# Designing an antibody against the toxin RelE

How can an antibody cover a surface where greasy side chains lie among charged and polar ones? Burying the first kind is favorable, but stripping water from the second costs energy unless they find new partners. That is the problem posed by this site on the addiction module toxin RelE from Bacteroidia, represented by a sequence that may be one domain of the protein.

Target sequence: MRIISKKALQDFYSQYPDSKIPLENWYRIVKKEQWTCFTDIKKTFNTVDNVGNKRYIFNIKGNDYRIVTIIQFTI

Starting antibody Fv: VH: EVQLQQSGVELVRAGSSVKMSCKASGYTITGSNINWVKQRPGQGLEWIGYNNAFNGNIAYNEKFKGKTTLTVDKSSSTAYMQLRSLTSEDSAVYFCARLLEPYFSPSKTYWGQGTTLTVSS VL: DIQMTQIPSSLSASLGDRVSISCRASQDVDVYLNWYQQKPDGTIKLLIYFTKLLDSGVPSRFSGSGSGTDYSLTISNLEQEDIATYFCQQINSYPVTFGGGTKLEIK

Computed backbone of the complex, before any changes:
């Protein structure tokens, strides 16, 4: 699983301070997770969307912000 | 309510310069990338560039380098685009916009109403 | 630069019809493909982001699909309010580029 760098995260929420706590919570959870399929992601983040090409879109602070990530499952 | 309010219709002579404005209202959004887009009559949309007042980053489409200068006044939440050495090819509607970004993005997009520029000889 | 080719450039259809608009990129855009609607008064709004996700308030008769270099916008059950010009946009690489537009008319 590939995650955007912590620096990129910090650069974003410096511009959008109300996203800081939600994004730090998101990053902490994603860094610990061992997801094997899309269903596993939805158990934790029920609004996540799969848009193809291994891209997944997370909604942050309700529908205020979005993160696009590349997730490759090992199984 | 968030709006991007653009300056009015511009009629200018070839060879001169023009500076048009894009004011954010409803809250301060000049911390994000403010994009500029050109639309000539009967043609599609061309991205000109963006300015990010928060971090000072500016990106230009290479086609518009040398033609344009993008600036922002943080205190008034107003973005500006200056076009220089005007020709008839610059006659168009110009939009400012907050667009989606590829990795992290605010979810809402906003478009100004457009500024119509007519360059006369 | 990534060139975006839209087909058709104009389209005439009847109320209730299903239409599709094609957008082809000169390079893979990795699903970073958005669709915009420009109403006759010139106002522009986002319809679809990341190939297939509907922006808030967009009716479900709009749908998007595609991958790689080939993408499409489909409008089912055309309504009068759908009279507009539609543009695709890639945000995979700078410079951001748009398709040439598709003008939709209801006959």
């Amino acid at each position: 699983m590939r995650i955007i760098s912590k620096k990129a995260l910090q650069d974003f929420y410096s511009q959008y301070p109300d996203s800081k706590i939600p994004l730090e919570n998101w990053y902490r959870i994603v860094k610990k997770e061992q997801w094997t399929c899309f269903t596993d992601i939805k158990k934790t983040f029920n609004t996540v969307d799969n848009v193809g090409n291994k891209r997944y879109i997370f909604n942050i602070k309700g529908n205020d912000y979005r993160i696009v990530t590349i997730i490759q499952f090992t199984i | 309510e968030v709006q991007l309010q653009q300056s009015g219709v511009e009629l200018v002579r070839a060879g001169s310069s023009v500076k048009m404005s894009c004011k954010a209202s409803g809250y301060t959004i000049t911390g994000s990338n403010i994009n500029w887009v050109k639309q000539r009559p009967g043609q599609g949309l061309e991205w000109i560039g963006y300015n990010n007042a928060f971090n000072g980053n500016i990106a230009y489409n290479e086609k518009f380098k040398g033609k344009t200068t993008l600036t922002v006044d943080k205190s008034s939440s107003t973005a500006y685009m200056q076009l220089r050495s005007l020709t008839s090819e610059d006659s168009a509607v110009y939009f400012c916009a907050r667009l989606l970004e590829p990795y992290f993005s605010p979810s809402k997009t906003y478009w100004g109403q457009g500024t119509t520029l007519t360059v006369s000889s | 630069d990534i060139q975006m080719t839209q087909i058709p450039s104009s389209l005439s259809a009847s109320l209730g019809d299903r239409v599709s608009i094609s957008c082809r990129a000169s390079q893979d855009v990795d699903v970073y493909l958005n669709w915009y609607q420009q109403k006759p008064d010139g106002t522009i709004k986002l319809l679809i982001y990341f190939t297939k996700l509907l922006d808030s308030g967009v009716p479900s008769r709009f749908s998007g699909s595609g991958s790689g270099t080939d993408y499409s916008l489909t409008i089912s059950n055309l309504e009068q309010e759908d009279i507009a010009t539609y543009f695709c946009q890639q945000i995979n690489s700078y410079p951001v580029t748009f398709g040439g537009g598709t003008k939709l008319e209801i006959k």

All structures and outcomes here are computed predictions, which real binding may not follow.

The prefixes H: and L: mark the antibody's heavy and light chains, and unprefixed residues belong to the target. Numbering is sequential along each chain. Each mutant is built on, and compared with, the parent sequence, meaning the best design so far.

## Light-chain loops and their heavy-chain neighbors

Does L:K52S/L:D55K leave the target bound more firmly in the model than the starting sequence does?

Result: No, far less firmly, and the model cannot place this mutant reliably. In the parent sequence, L:K52 in CDR-L2 hydrogen-bonds to the backbone of N50 and rests against V51, a reach that serine probably lacks. L:D55 grazes R66, so lysine there may bring like charges together. Either mutation could be responsible.

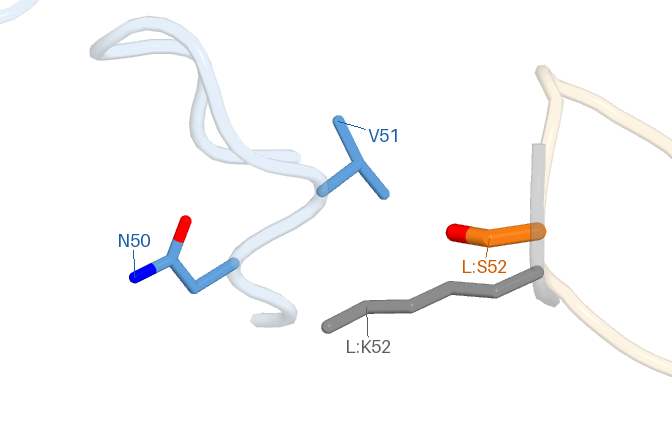
L:K52S beside N50 and V51, with the old side chain gray, the new one orange and target residues blue. Here and below, any dashes link polar atoms that lie close in one sampled model; the text goes by what most predictions agree on, which may be fewer bonds.

Is H:S32D/L:Y32F predicted to undermine what the parent sequence does well?

Result: No, it builds on it, and both mutations carry forward. In CDR-H1, H:S32 only brushes Y16, whereas aspartate, a good acceptor, hydrogen-bonds to it. In CDR-L1, phenylalanine keeps the tyrosine's packing on V68. Nearby, Q15 trades a hydrogen bond with H:N52 for one with the H:G31 backbone. The bond to Y16 is a plausible source of the gain, though neither mutation is tested alone.

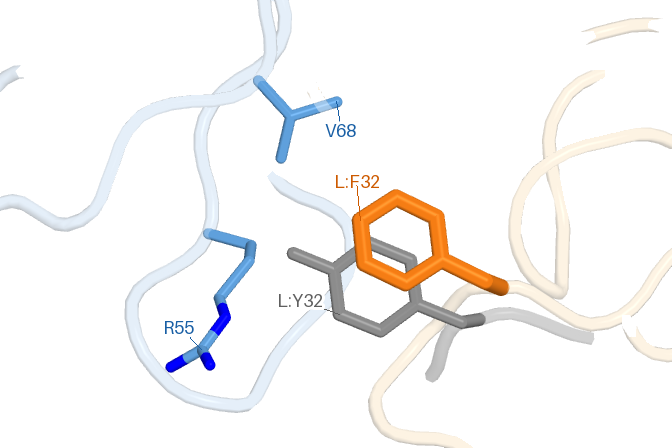
L:Y32F with target residues R55 and V68.

Does H:P106D/L:F32S weaken the modelled interaction?

Result: Yes, severely, leaving no trustworthy binding geometry. In the parent sequence, H:P106 in CDR-H3 lies against the rings of F12 and Y16, while L:F32 covers V68. Both replacements are polar and probably suit these greasy surfaces poorly. Losing proline may also loosen the loop.

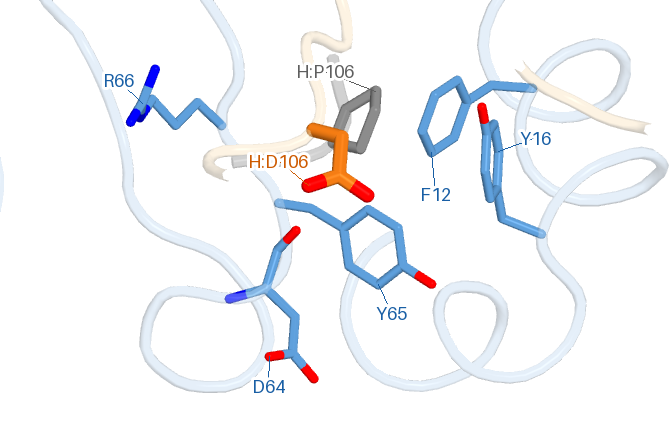
H:P106D with F12, Y16, D64, Y65 and R66.

Is predicted binding preserved in H:D32S/H:Y103G?

Result: No, it is reduced. Returning to serine gives up the hydrogen bond to Y16. Glycine at H:103 keeps the backbone hydrogen bond with V68, but loses the ring that packs against I4 and V68. Backbone pairing evidently survives without a side chain, yet the lost packing, the lost bond or added flexibility could each be costly.

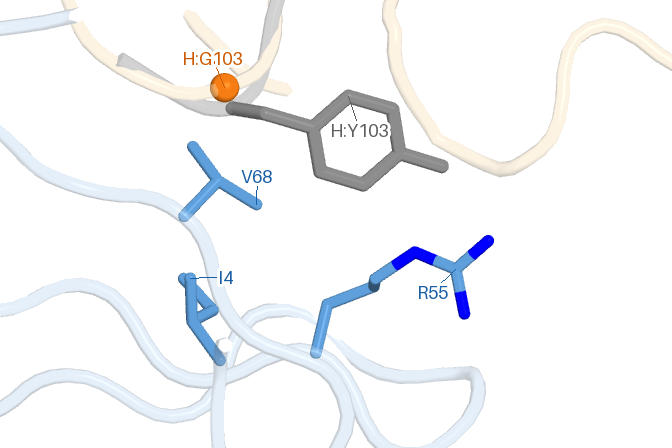
H:Y103G with I4, R55 and V68.

Claim: L:T51I/L:V96W is a better predicted binder than the parent sequence. Agree or disagree?

Result: Agree, and both mutations join the parent sequence. Neither original residue touches the target consistently. L:I51 in CDR-L2 just grazes V51, and L:W96 in CDR-L3 makes no lasting contact. The contacts do not explain the gain, though larger side chains might steady the antibody's own loops.

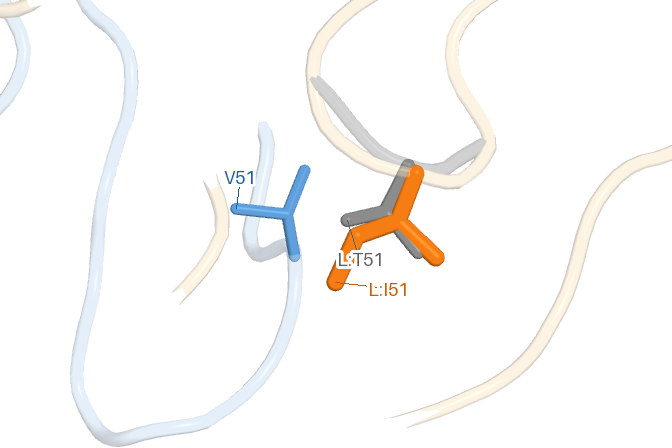
L:T51I near target residue V51.

## CDR-H3 and the surface around R66

Would H:F104Y/H:S105R be expected to hold the target more firmly than the parent sequence?

Result: No, much less firmly. H:F104 sits in a hydrophobic pocket formed by I4, A8, L9, F12 and I67. Tyrosine brings a hydroxyl to this pocket and here loses contact with L9. H:R105 retains the serine's backbone hydrogen bond with R66 but adds bulk and positive charge near that arginine. H:P106 also slips off F12, so the loop may fit less well overall.

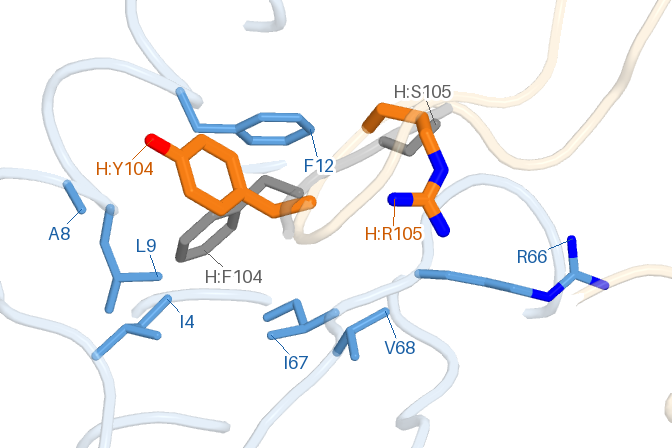
H:F104Y/H:S105R with I4, A8, L9, F12, R66, I67 and V68.

In the model, does H:N52S/L:Y49H undermine the parent sequence's hold?

Result: No, it keeps pace, and the parent sequence stays. Both asparagine and serine at H:52 in CDR-H2 make only glancing contact with Q15, which gains a hydrogen bond from H:N33. The framework residue L:Y49 packs against R66 and hydrogen-bonds to it, while histidine keeps only the packing. That bond appears dispensable, or its loss is offset.

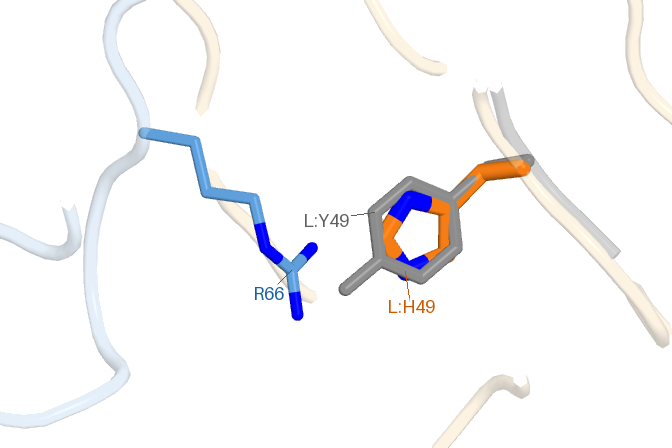
L:Y49H next to R66.

Is H:S107Y/L:Y49W predicted to weaken the interaction?

Result: Yes, it weakens it. The small H:S107 side chain hydrogen-bonds to the backbone of N63 and Y65. Tyrosine loses those bonds and instead lies against N63, D64 and R66, although its own backbone bonds persist. L:W49 packs on I57 and R66 but drops the hydrogen bond to R66. Since L:H49 also lacks that bond without a net penalty, suspicion falls on H:107, or on crowding by two larger rings.

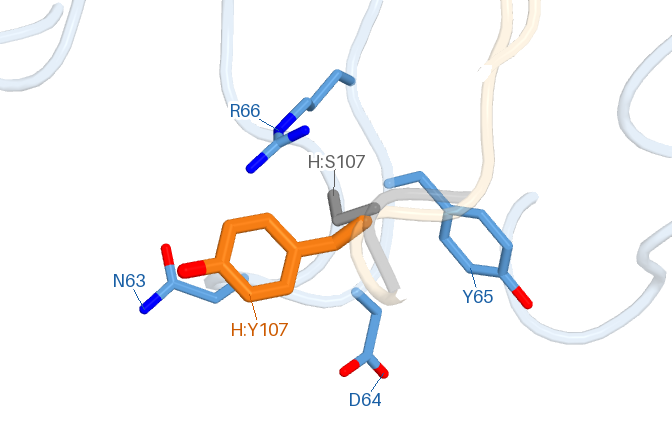
H:S107Y with N63, D64, Y65 and R66.

## The rim at Y16 and the charges along the strands

Does H:G31H/H:P102W preserve the computed binding?

Result: No, binding is predicted to fall. The H:G31 backbone hydrogen-bonds to Q15 and Y16, and histidine retains only the bond to Q15. Tryptophan at H:102 skims V68 just as proline does. It adds bulk without useful new packing, and removing proline may make CDR-H3 less rigid.

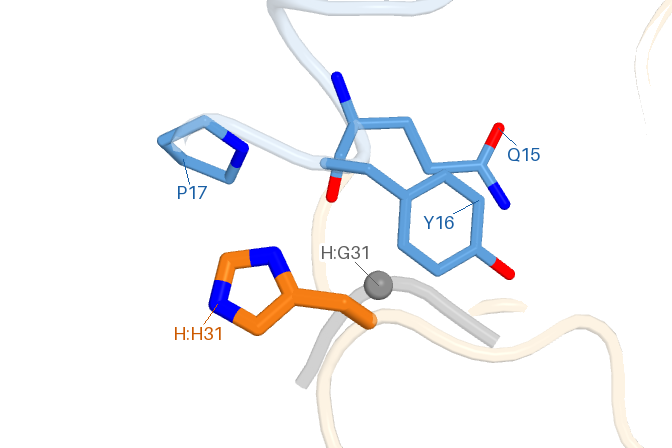
H:G31H with Q15, Y16 and P17.

Claim: the model favors L:D30N/L:F32I over the parent sequence. Agree or disagree?

Result: Disagree; predicted binding is worse. L:D30 in CDR-L1 hydrogen-bonds to N53 and forms a salt bridge with R55. Asparagine keeps the hydrogen bond but, being neutral, merely rests against R55. Isoleucine at L:32 loses the ring's contact with V68, suggesting that hydrophobicity without reach is not enough. Both losses may contribute.

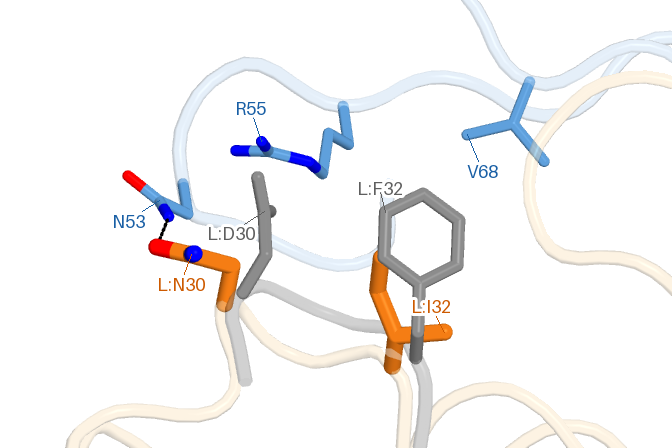
L:D30N/L:F32I with N53, R55 and V68.

Does H:L100D/H:F104Y give a firmer predicted grip on the target?

Result: No, a looser one. H:L100 in CDR-H3 hardly meets R66, and aspartate forms a salt bridge with it, while L:Y49 loses its hydrogen bond to the same arginine. This time H:Y104 keeps all the phenylalanine's pocket contacts. Stripping water from the new carboxylate or hydroxyl may cost more than the salt bridge returns.

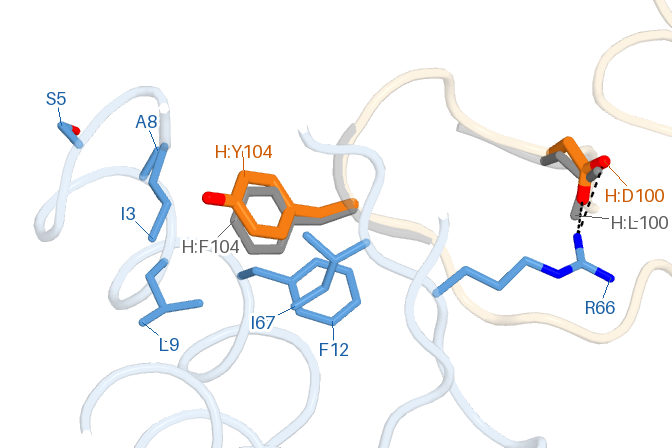
H:F104Y/H:L100D with I3, S5, A8, L9, F12, R66 and I67.

Should we expect H:N33A/L:D30Q to undermine the parent sequence's binding?

Result: Yes, the model has it losing ground. H:N33 in CDR-H1 brushes Q15 and Y16, and alanine brushes only Q15, while H:G31 loses its bond to Y16. L:Q30 hydrogen-bonds to R55 and packs against it, but the salt bridge and the bond to N53 are gone. Both mutants that neutralize L:30 fare worse, which suggests that the charge matters, although each carries a second mutation.

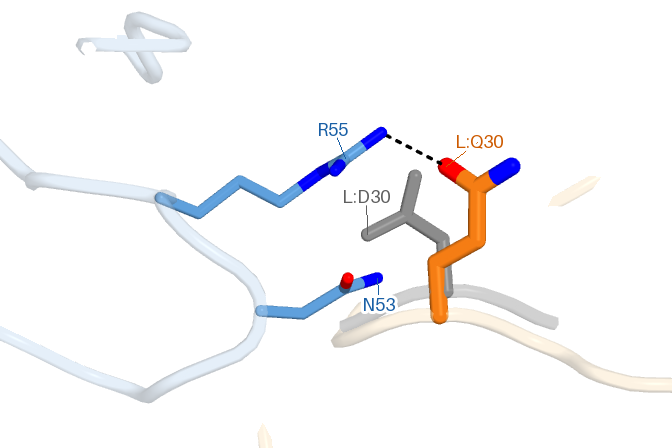
L:D30Q with N53 and R55.

Does H:G31A/H:D32E/H:N55S/L:F50L weaken the computed interaction?

Result: No, it is essentially unaffected, and the parent sequence is retained. H:A31 loses the glycine's backbone bonds to Q15 and Y16, and H:E32 packs against Y16 instead of hydrogen-bonding to it. H:S55 gives up a faint contact with Q15. In CDR-L2, leucine covers I57 and V68 as L:F50 does. The rim's hydrogen bonds thus look negotiable, so their loss alone probably does not explain earlier declines.

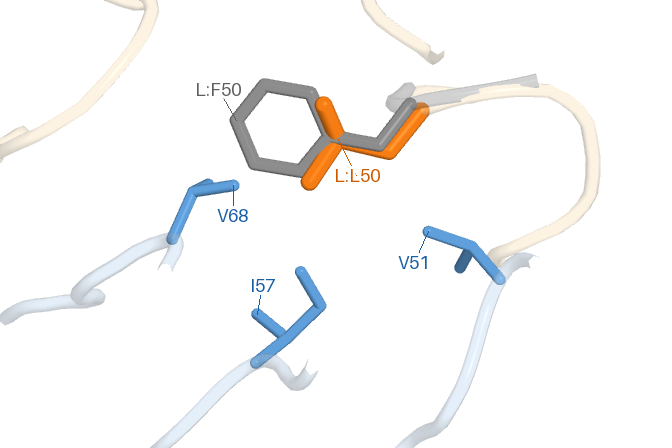
L:F50L with V51, I57 and V68.

## The strand face and the hydrophobic pocket

Is modelled binding preserved in H:S105A/L:F32Y?

Result: No, it drops. H:A105 keeps the serine's backbone hydrogen bond with R66, so its contacts reveal no penalty. Tyrosine at L:32 only skims R55 and V68, where phenylalanine packs against V68. This fits the earlier gain that accompanied L:Y32F, but the serine hydroxyl might also help shape CDR-H3.

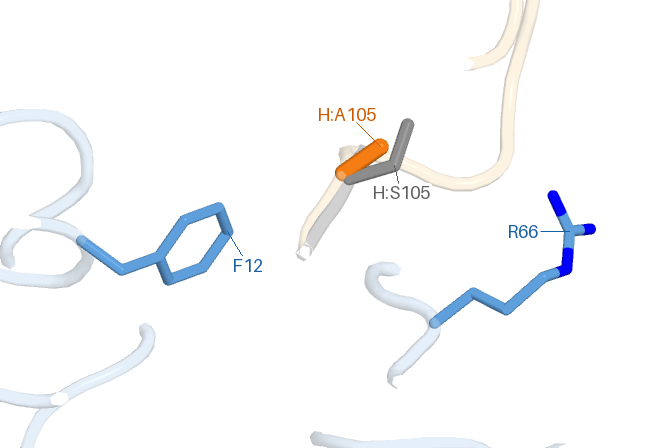
H:S105A with F12 and R66.

Claim: H:N33T/L:Y49E/L:F50M/L:L53K is predicted to bind better than the parent sequence. Agree or disagree?

Result: Disagree; it is about equal, and none of these mutations is kept. H:T33 stays as peripheral as the asparagine. L:E49 replaces the tyrosine's contacts with a salt bridge to R66, and L:M50 keeps I57 while exchanging V68 for V51. L:K53 loses the leucine's packing on V51 but gains a salt bridge to D49 and a hydrogen bond to N59. Meanwhile, H:S107 loses bonds to N63 and R66. The new charge pairs may only repay the lost contacts and the cost of shedding water.

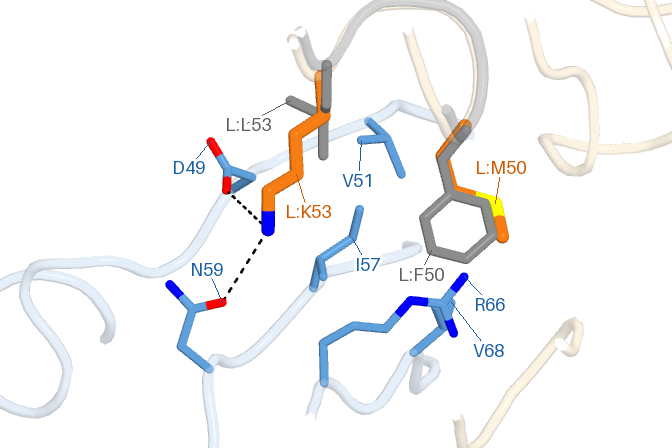
L:L53K/L:F50M with D49, V51, I57, N59, R66 and V68.

Does the model show the target bound more firmly by H:T28S/H:F104I/L:F32W/L:I91F?

Result: Yes, more firmly, and all four mutations are kept. H:I104 retains the phenylalanine's contacts with I4, F12 and I67, and trades A8 and L9 for L23. L:W32 continues to cover V68. H:28 and L:91 have no consistent target contact before or after. A branched side chain may suit the pocket and a broader ring may suit V68, but the credit cannot be divided.

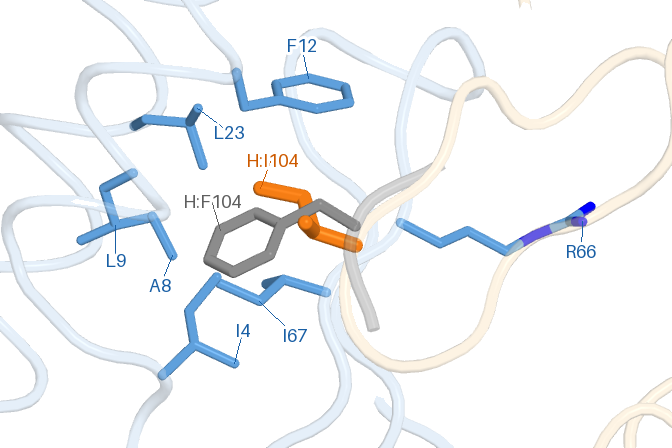
H:F104I with I4, A8, L9, F12, L23, R66 and I67.

## What the predictions favor

The best design overall carries H:T28S/H:S32D/H:F104I and L:Y32W/L:T51I/L:I91F/L:V96W. It has a confidently modelled interface and is predicted to bind far better than the starting antibody.

Final sequence: VH: EVQLQQSGVELVRAGSSVKMSCKASGYSITGDNINWVKQRPGQGLEWIGYNNAFNGNIAYNEKFKGKTTLTVDKSSSTAYMQLRSLTSEDSAVYFCARLLEPYISPSKTYWGQGTTLTVSS VL: DIQMTQIPSSLSASLGDRVSISCRASQDVDVWLNWYQQKPDGTIKLLIYFIKLLDSGVPSRFSGSGSGTDYSLTISNLEQEDIATYFCQQFNSYPWTFGGGTKLEIK

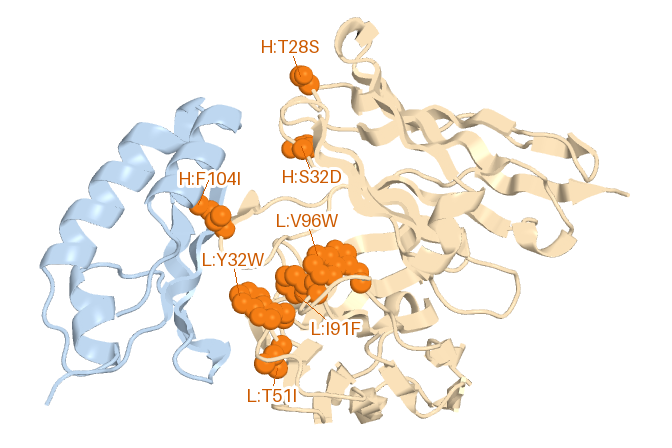
The final complex, with the target pale blue, the antibody pale orange and side chains that differ from the start as orange spheres.

CDR-H3 carries the center of the interface, pairing its backbone with D64, R66 and V68. The predictions favor isoleucine or phenylalanine at H:104 for the hydrophobic pocket, proline at H:106 against F12 and Y16, and tyrosine at H:103 against I4. Serine is favored at H:105, and also at H:107, where its hydroxyl reaches the target backbone.

On the light chain, they favor aspartate at L:30 for R55, phenylalanine or tryptophan at L:32 over V68, a hydrophobic side chain at L:50 for I57, and lysine at L:52 to reach the N50 backbone. L:49, L:53 and the heavy-chain rim near Q15 and Y16 appear more forgiving. Larger hydrophobic residues at L:51, L:91 and L:96 accompany gains that target contacts do not explain.

Because mutations always come in groups, the cautions are inferences. The predictions discourage polar groups at H:104 and H:106, bulk at H:105 and H:107, neutralizing L:30 and removing the ring at L:32. They also give no reason to add salt bridges at the expense of existing packing.